Q: The target is a NADAR domain-containing protein from Cyanobacteriota, and the binder is a 64-residue minibinder.

Target sequence: MAIYFYKADQPYGCFSNFSPHPVTIDGKQWPTVEHYYQAHKLLGTPDQPLMEMIRQVATPEEAAAIGRDRARTIRADWKTAKRSVMWRGVLTKFLTHLDLQQTLLKTGEEWLIEDSPRDYYWGCGKDGSGQNELGKMLMQVRTQIRNEISQTQRDRID

Starting binder: RNFTREEEIDLRILRILLSFAQQELAQSSDPEERAEIEDLIRELKAMIAQVYARARRRNQAESQ

In silico complex, binder last:
């Protein structure tokens, strides 16, 4: 069947980019993946100085508000760069927080769906027709971690 | 082998991303999409090389 996740304080909310799981990337700590993602929309633009402001705000909601403000100049390559940015954030989160790895592995082969009513790229959208790219990434991470565990077990036996 | 814990995590992440990009390239037929994926692959390989170079420089400094 499927596991739907969305709000960070609900069941499986730890899969949300809003979950309070810090990531350290390029020597800087980001309070959540959402902080990292929103800040990197501004890299290489006149608004690049706002990246540090985004890193310093206490909540992912504040980070998203700054990054989604219509006054921001978003990097010209964002359409393609956003996947790489999300991958870096999501992989760092799940490879450095072992409790999240355990939770992710316990989902077995269930479909993982971000139940975002407004996001049709990362989530499934209001009518469920969205691409669910975040859910797909999480399922790929689950497979990757499972494969690494299997390889480690084979190496130890030999 | 002479990597910090942060460098080990970075290399693990970068190698996973490289593998994913190579899989996407193998499945892509659109020339613009392929060019973007090839650029990403080059960038990822450069990042991996930078981690190795940083570790080598640190090991040399510690030997002196």
């Amino acid at each position: 069947m499927a596991i739907y996740f969305y709000k960070a304080d609900q069941p499986y909310g730890c899969f949300s980019n809003f979950s309070p799981h810090p990531v350290t990337i390029d020597g800087k700590q980001w309070p959540t993946v959402e902080h990292y993602y929103q800040a990197h929309k501004l890299l290489g633009t006149p608004d690049q100085p706002l990246m540090e402001m985004i890193r310093q705000v206490a909540t992912p909601e504040e980070a998203a508000a700054i990054g989604r403000d219509r006054a921001r100049t978003i990097r010209a390559d964002w359409k393609t760069a956003k996947r790489s940015v999300m991958w870096r954030g999501v992989l760092t989160k799940f490879l450095t927080h072992l409790d999240l790895q355990q939770t992710l592995l316990k989902t077995g082969e269930e479909w993982l769906i971000e139940d975002s009513p407004r996001d049709y790229y990362w989530g499934c959208g209001k009518d469920g027709s969205g691409q669910n790219e975040l859910g797909k990434m999480l399922m790929q991470v689950r497979t990757q971690i499972r494969n690494e565990i299997s390889q480690t077990q084979r190496d130890r036996i030999d | 082998r002479n990597f910090t814990r942060e460098e080990e995590i970075d290399l693990r992440i970068l190698r996973i991303l490289l593998s994913f990009a190579q899989q996407e390239l193998a499945q892509s037929s659109d020339p613009e999409e392929r060019a973007e994926i090839e650029d990403l692959i080059r960038e990822l390989k450069a990042m991996i090389a930078q981690v190795y170079a940083r570790a080598r420089r640190r090991n040399q400094a510690e030997s002196q």

What is the site like?

A: It is mostly helical, with a hydrophobic patch formed by the target's Trp87, Leu91 and Leu95, bordered by polar and charged residues such as Arg88, Gln144 and Glu148. The binder lays its first helix along this patch. Every structure and binding effect here is computed, and no binder has been made or tested.

Q: Is the replacement R12K expected to increase the binder's affinity for the target?

A: No; a decrease is expected. The binder's Arg12, in the first helix, rests against the target's Leu95 and forms a salt bridge with its Glu148. Lysine keeps both interactions, though binder Ile9 loses touch with target Thr96. Positive charge alone seems insufficient, and arginine's longer reach or broader tip may matter.

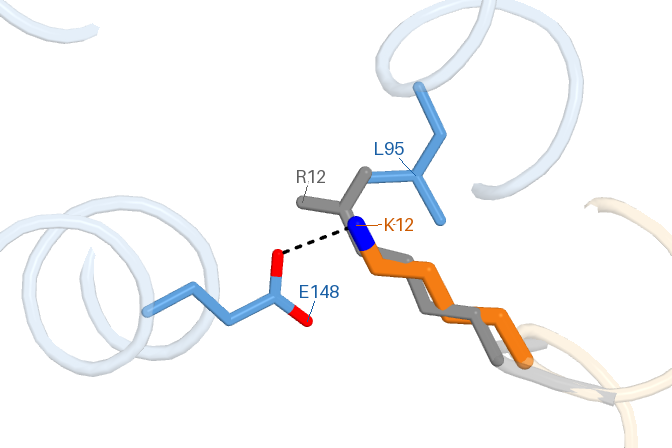
R12K is shown beside target Leu95 and Glu148, with the old side chain gray, the new one orange and the target's residues blue. These views use one predicted model apiece and draw its polar contacts as dashes; the description keeps to bonds found in a majority of the models.

Q: Briefly: I16E and binding?

A: It is predicted to impair it greatly. The binder's Ile16, a helical turn further on, sits against the target's Leu91 and Gln144. With glutamate, the candidate has no reliable placement on the target. Burying a negative charge beside a leucine is probably costly.

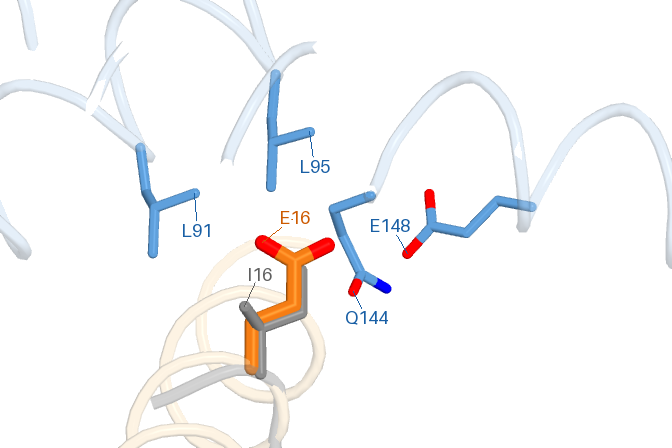
I16E is overlaid on the incumbent's pose, with target Leu91, Leu95, Gln144 and Glu148.

Q: Is binding gained or reduced with R12F?

A: Reduced, and sharply, in the prediction. Phenylalanine cannot reproduce arginine's salt bridge to the target's Glu148, and its rigid ring may fit poorly by target Leu95. No dependable bound arrangement emerges, so that explanation rests on chemistry alone.

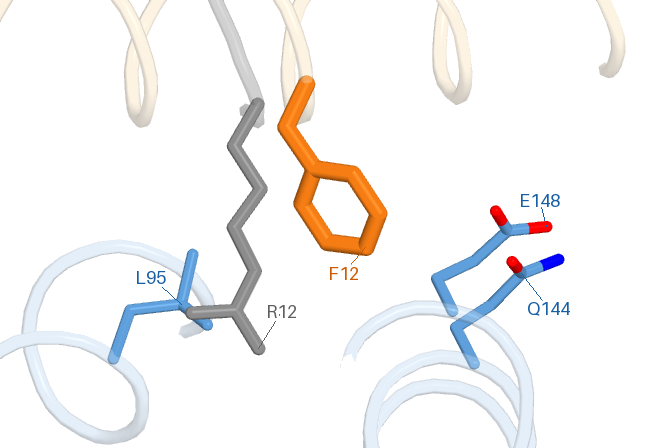
R12F is shown with target Leu95, Gln144 and Glu148.

Q: What happens to binding in the F20K candidate?

A: It is predicted to go down. The binder's Phe20, late in the first helix, leans on the target's Trp87. Lysine still reaches that ring and adds a hydrogen bond to target Gln140, while binder Ile9 parts from target Thr96. The new bond apparently does not repay the loss of aromatic packing.

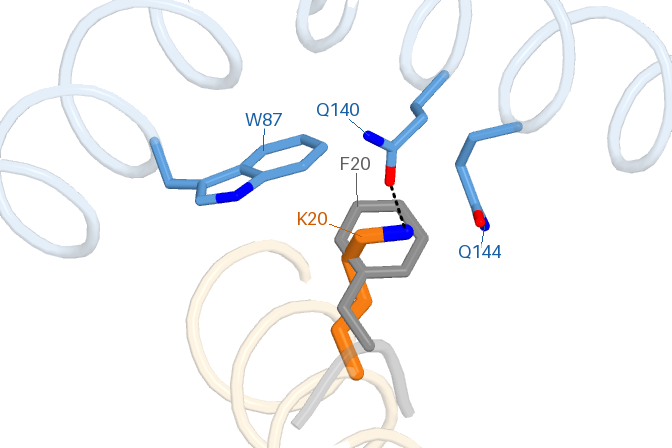
F20K is shown with target Trp87, Gln140 and Gln144.

Q: Is R12I expected to increase affinity?

A: No; a decrease is expected. Isoleucine touches the target's Leu95 and Glu148 but forms no salt bridge. Elsewhere, binder Ile13 picks up target Arg88 and binder Phe20 picks up target Gln144, while binder Ile9 loses target Thr96. The added packing seems a poor trade for what arginine provides.

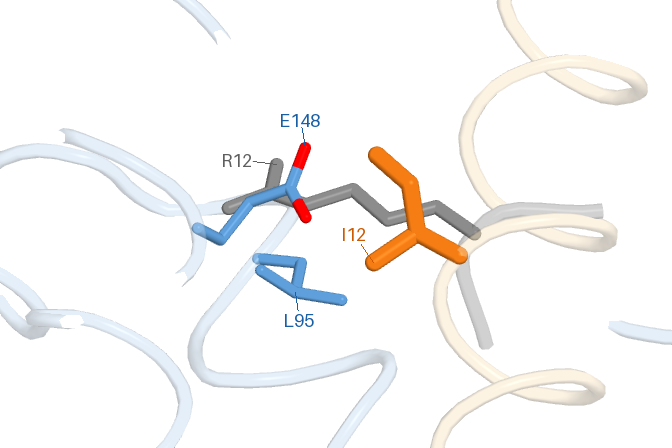
R12I is shown with target Leu95 and Glu148.

Q: Briefly: R12L and binding?

A: The prediction is that it impairs it. Leucine could in principle suit the target's Leu95, but it offers target Glu148 no charge partner, which may explain the drop. The candidate's placement is too uncertain for new contacts to be described.

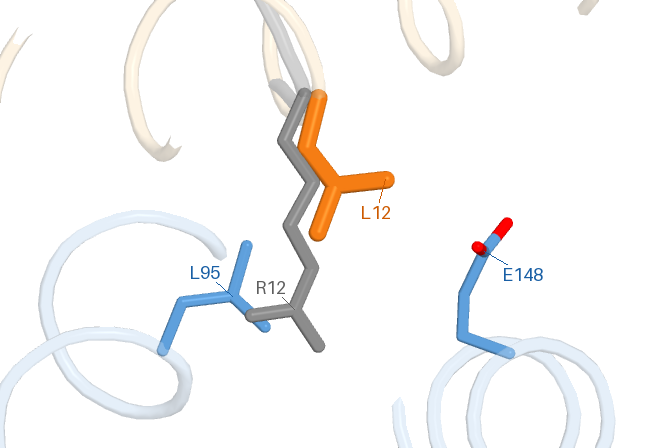
R12L is shown with target Leu95 and Glu148.

Q: Is binding gained or reduced with I13Y?

A: Predicted binding is reduced. The binder's Ile13, midway along the first helix, fits against the target's Leu91 and Thr92. Tyrosine keeps Leu91 but trades Thr92 for target Arg88. Binder Asp10 loses its salt bridge to that arginine, and binder Leu17 comes away from target Leu91. The large ring probably crowds its neighbours out of position.

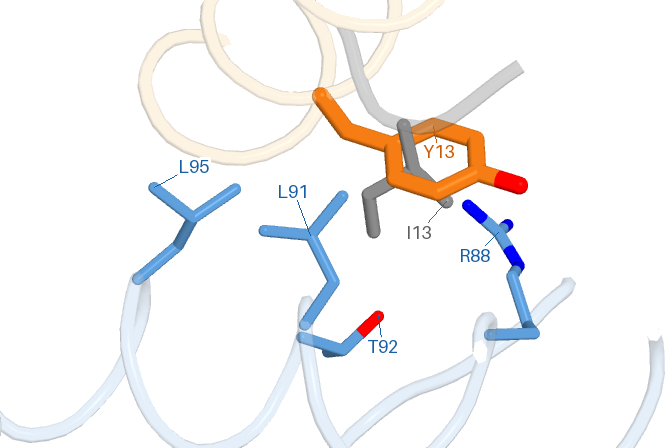
I13Y is shown with target Arg88, Leu91, Thr92 and Leu95.

Q: What happens to binding with I16H?

A: It is expected to go down. Isoleucine's fit against the target's Leu91 and Gln144 gives way to a poorly defined complex. Histidine is flat and polar, and plausibly covers the leucine less well than a branched hydrocarbon does.

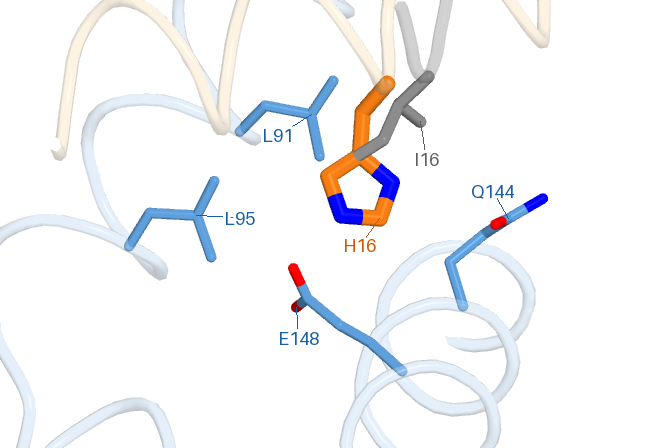
I16H is shown with target Leu91, Leu95, Gln144 and Glu148.

Q: Is I16R expected to increase affinity?

A: No; a large decrease is expected. The target's Glu148 is nearby as a possible partner for arginine, yet no trustworthy binding mode appears. Since both charges and histidine fare poorly at binder position 16, the likely need is a nonpolar side chain against target Leu91.

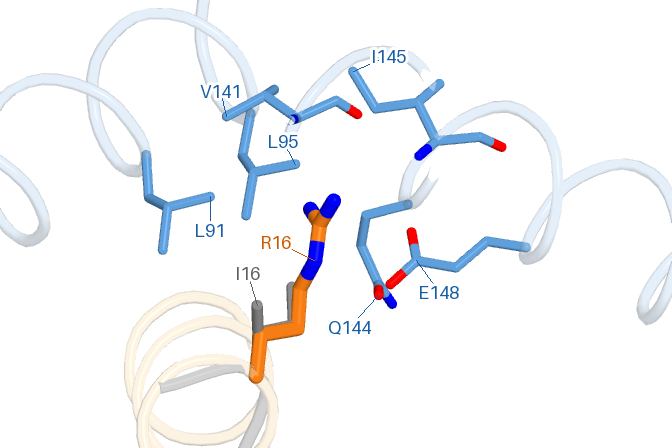
I16R is overlaid on the incumbent's pose, with target Leu91, Leu95, Val141, Gln144, Ile145 and Glu148.

Q: Briefly: E6P and binding?

A: It is predicted to improve it, and this candidate replaces the starting design as the incumbent. The binder's Glu6, near the beginning of the first helix, only grazes the target's Thr24, whereas proline settles against it. Binder Asp10 gains a hydrogen bond to the backbone of target Asp26, and binder Phe20 gains contact with target Gln140 and Gln144. Proline is often tolerated in a helix's first turn, and its rigid ring may help seat this end against the target's strand and loop.

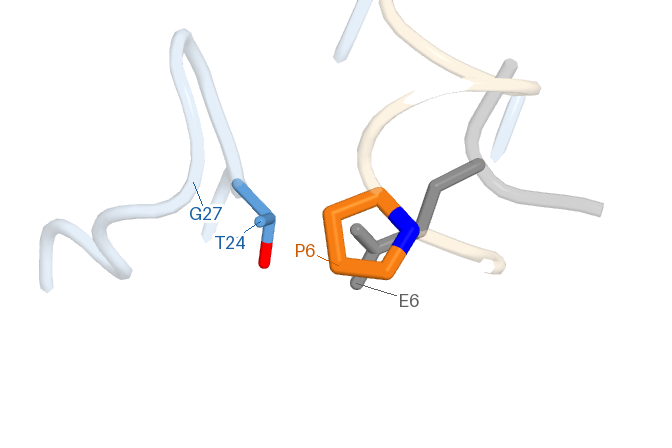
E6P is shown with target Thr24 and Gly27.

Q: Is binding gained or reduced when I13V is added?

A: Gained, by a large predicted margin, so the incumbent now carries E6P and I13V. With Pro6 in place, the binder's Ile13 touches the target's Leu91, Thr92 and Leu95. Valine keeps the first two and exchanges Leu95 for target Arg88. Binder Arg54, in the second helix, now meets target Asp26, while binder Leu17 and Phe20 lose contact with target Arg88 and Gln140, respectively. Valine is one carbon smaller and may let the helix sit more comfortably, a reading that also fits the poor result with tyrosine.

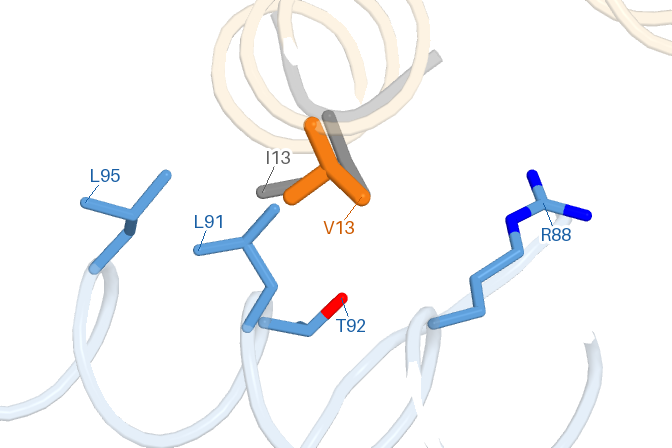
I13V is shown with target Arg88, Leu91, Thr92 and Leu95.

Q: What happens to binding in the L40T candidate?

A: It is predicted to stay about the same, and the incumbent stands. The binder's Leu40, in the second helix, merely brushes the target's Ser84, and threonine makes no lasting contact with the target. There appears to be little at stake for the interface here.

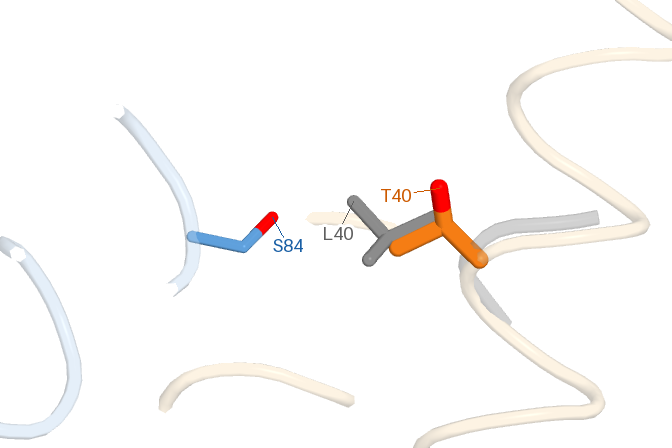
L40T is shown with target Ser84.

Q: Is R12G expected to increase affinity?

A: No; a steep decrease is expected. Glycine removes the side chain that meets the target's Leu95 and Glu148, and the candidate cannot be placed with confidence. Glycine also tends to destabilize helices, which may add to the cost.

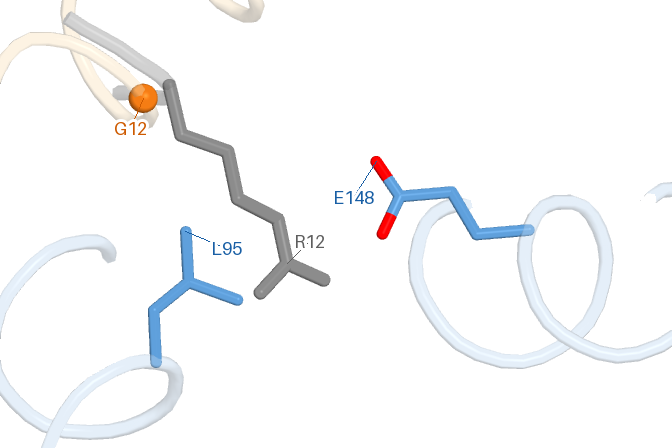
R12G is overlaid on the incumbent's pose, with target Leu95 and Glu148.

Q: Briefly: F20V and binding?

A: It impairs the computed binding. In the incumbent, Phe20 lies against the target's Trp87 and Gln144. Valine holds on to neither, although binder Leu17 regains target Arg88. Valine is probably too short to span the gap, so hydrophobic character alone does not seem to be enough.

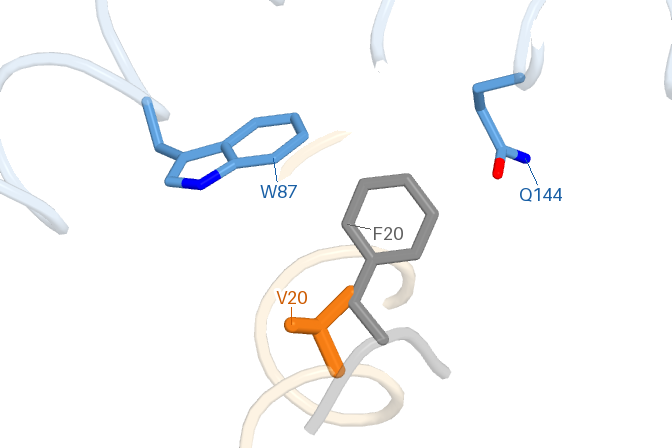
F20V is shown with target Trp87 and Gln144.

Q: Is binding gained or reduced with L17F?

A: Reduced, as modelled. The binder's Leu17, in the first helix, bridges the target's Trp87 and Leu91. Phenylalanine keeps the tryptophan but meets target Ser84 instead of Leu91. Binder Ile16 gains target Glu148, binder Phe20 gains target Gln140, and binder Gln23 forms a hydrogen bond to target Gln144. These additions at the polar rim may count for less than the fit at the hydrophobic centre.

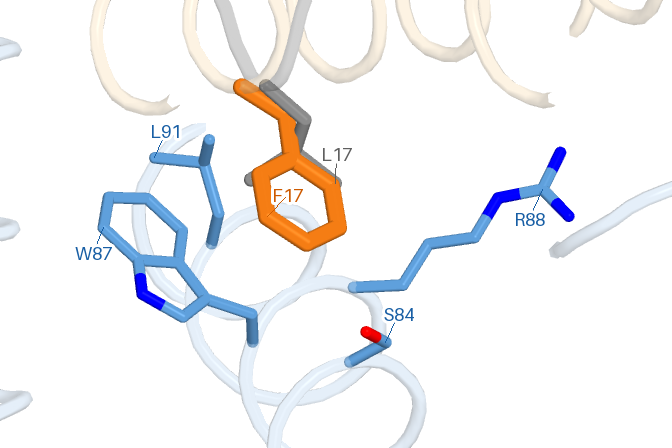
L17F is shown with target Ser84, Trp87, Arg88 and Leu91.

Q: What happens to binding with I9Y?

A: It is predicted to go down. The incumbent's Ile9, early in the first helix, nestles against the target's Thr92, Leu95 and Thr96. Tyrosine keeps the latter two but loses Thr92, while binder Asp10 gains contact with target Ile25. A flat ring may fill this spot less closely than a branched side chain.

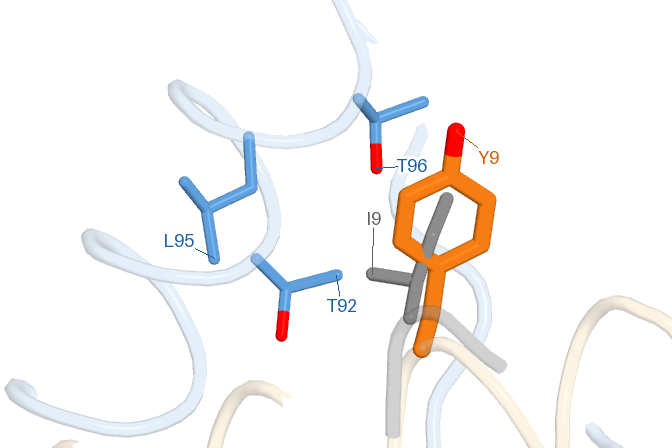
I9Y is shown with target Thr92, Leu95 and Thr96.

Q: Which candidate ranks highest overall?

A: The one carrying E6P and I13V. Its predicted binding is far better than that of the starting design, and its interface is modelled with confidence.

Final sequence: RNFTRPEEIDLRVLRILLSFAQQELAQSSDPEERAEIEDLIRELKAMIAQVYARARRRNQAESQ

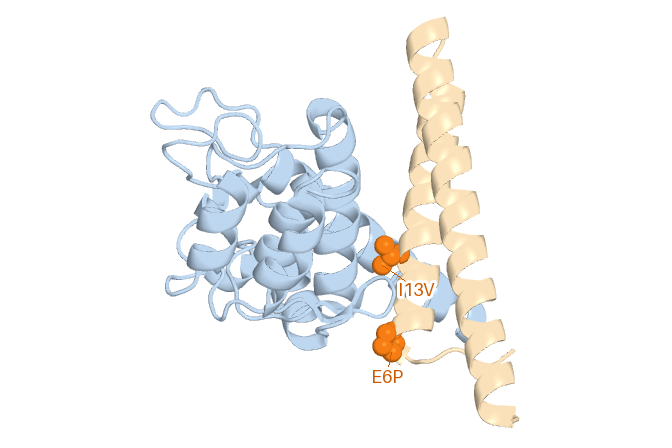
The whole final complex is shown with the target pale blue, the binder pale orange and the side chains from E6P and I13V as orange spheres.

Q: What does this target want from a binder?

A: The predictions favor a helix with a carefully sized hydrophobic face. On the binder, that means branched Ile9 by the target's Thr92, Leu95 and Thr96; small Val13 by its Arg88, Leu91 and Thr92; nonpolar Ile16 and Leu17 around its Leu91; and aromatic Phe20 against its Trp87.

Around that face, they favor salt bridges from binder Arg12 to target Glu148, binder Asp10 to target Arg88, and binder Arg54 to target Asp26. Asp10 also hydrogen-bonds to that aspartate's backbone, despite their like charges. Of these charged binder positions only 12 is varied, and arginine outranks every alternative tried, even lysine. Binder Pro6 against target Thr24 is favored too, and binder Leu14 adds contact with target Arg88.

The predictions disfavor charged or polar residues at binder position 16, aromatic rings at 9, 13 or 17, and giving up Arg12 or the ring at 20, even when the replacement brings new contacts elsewhere.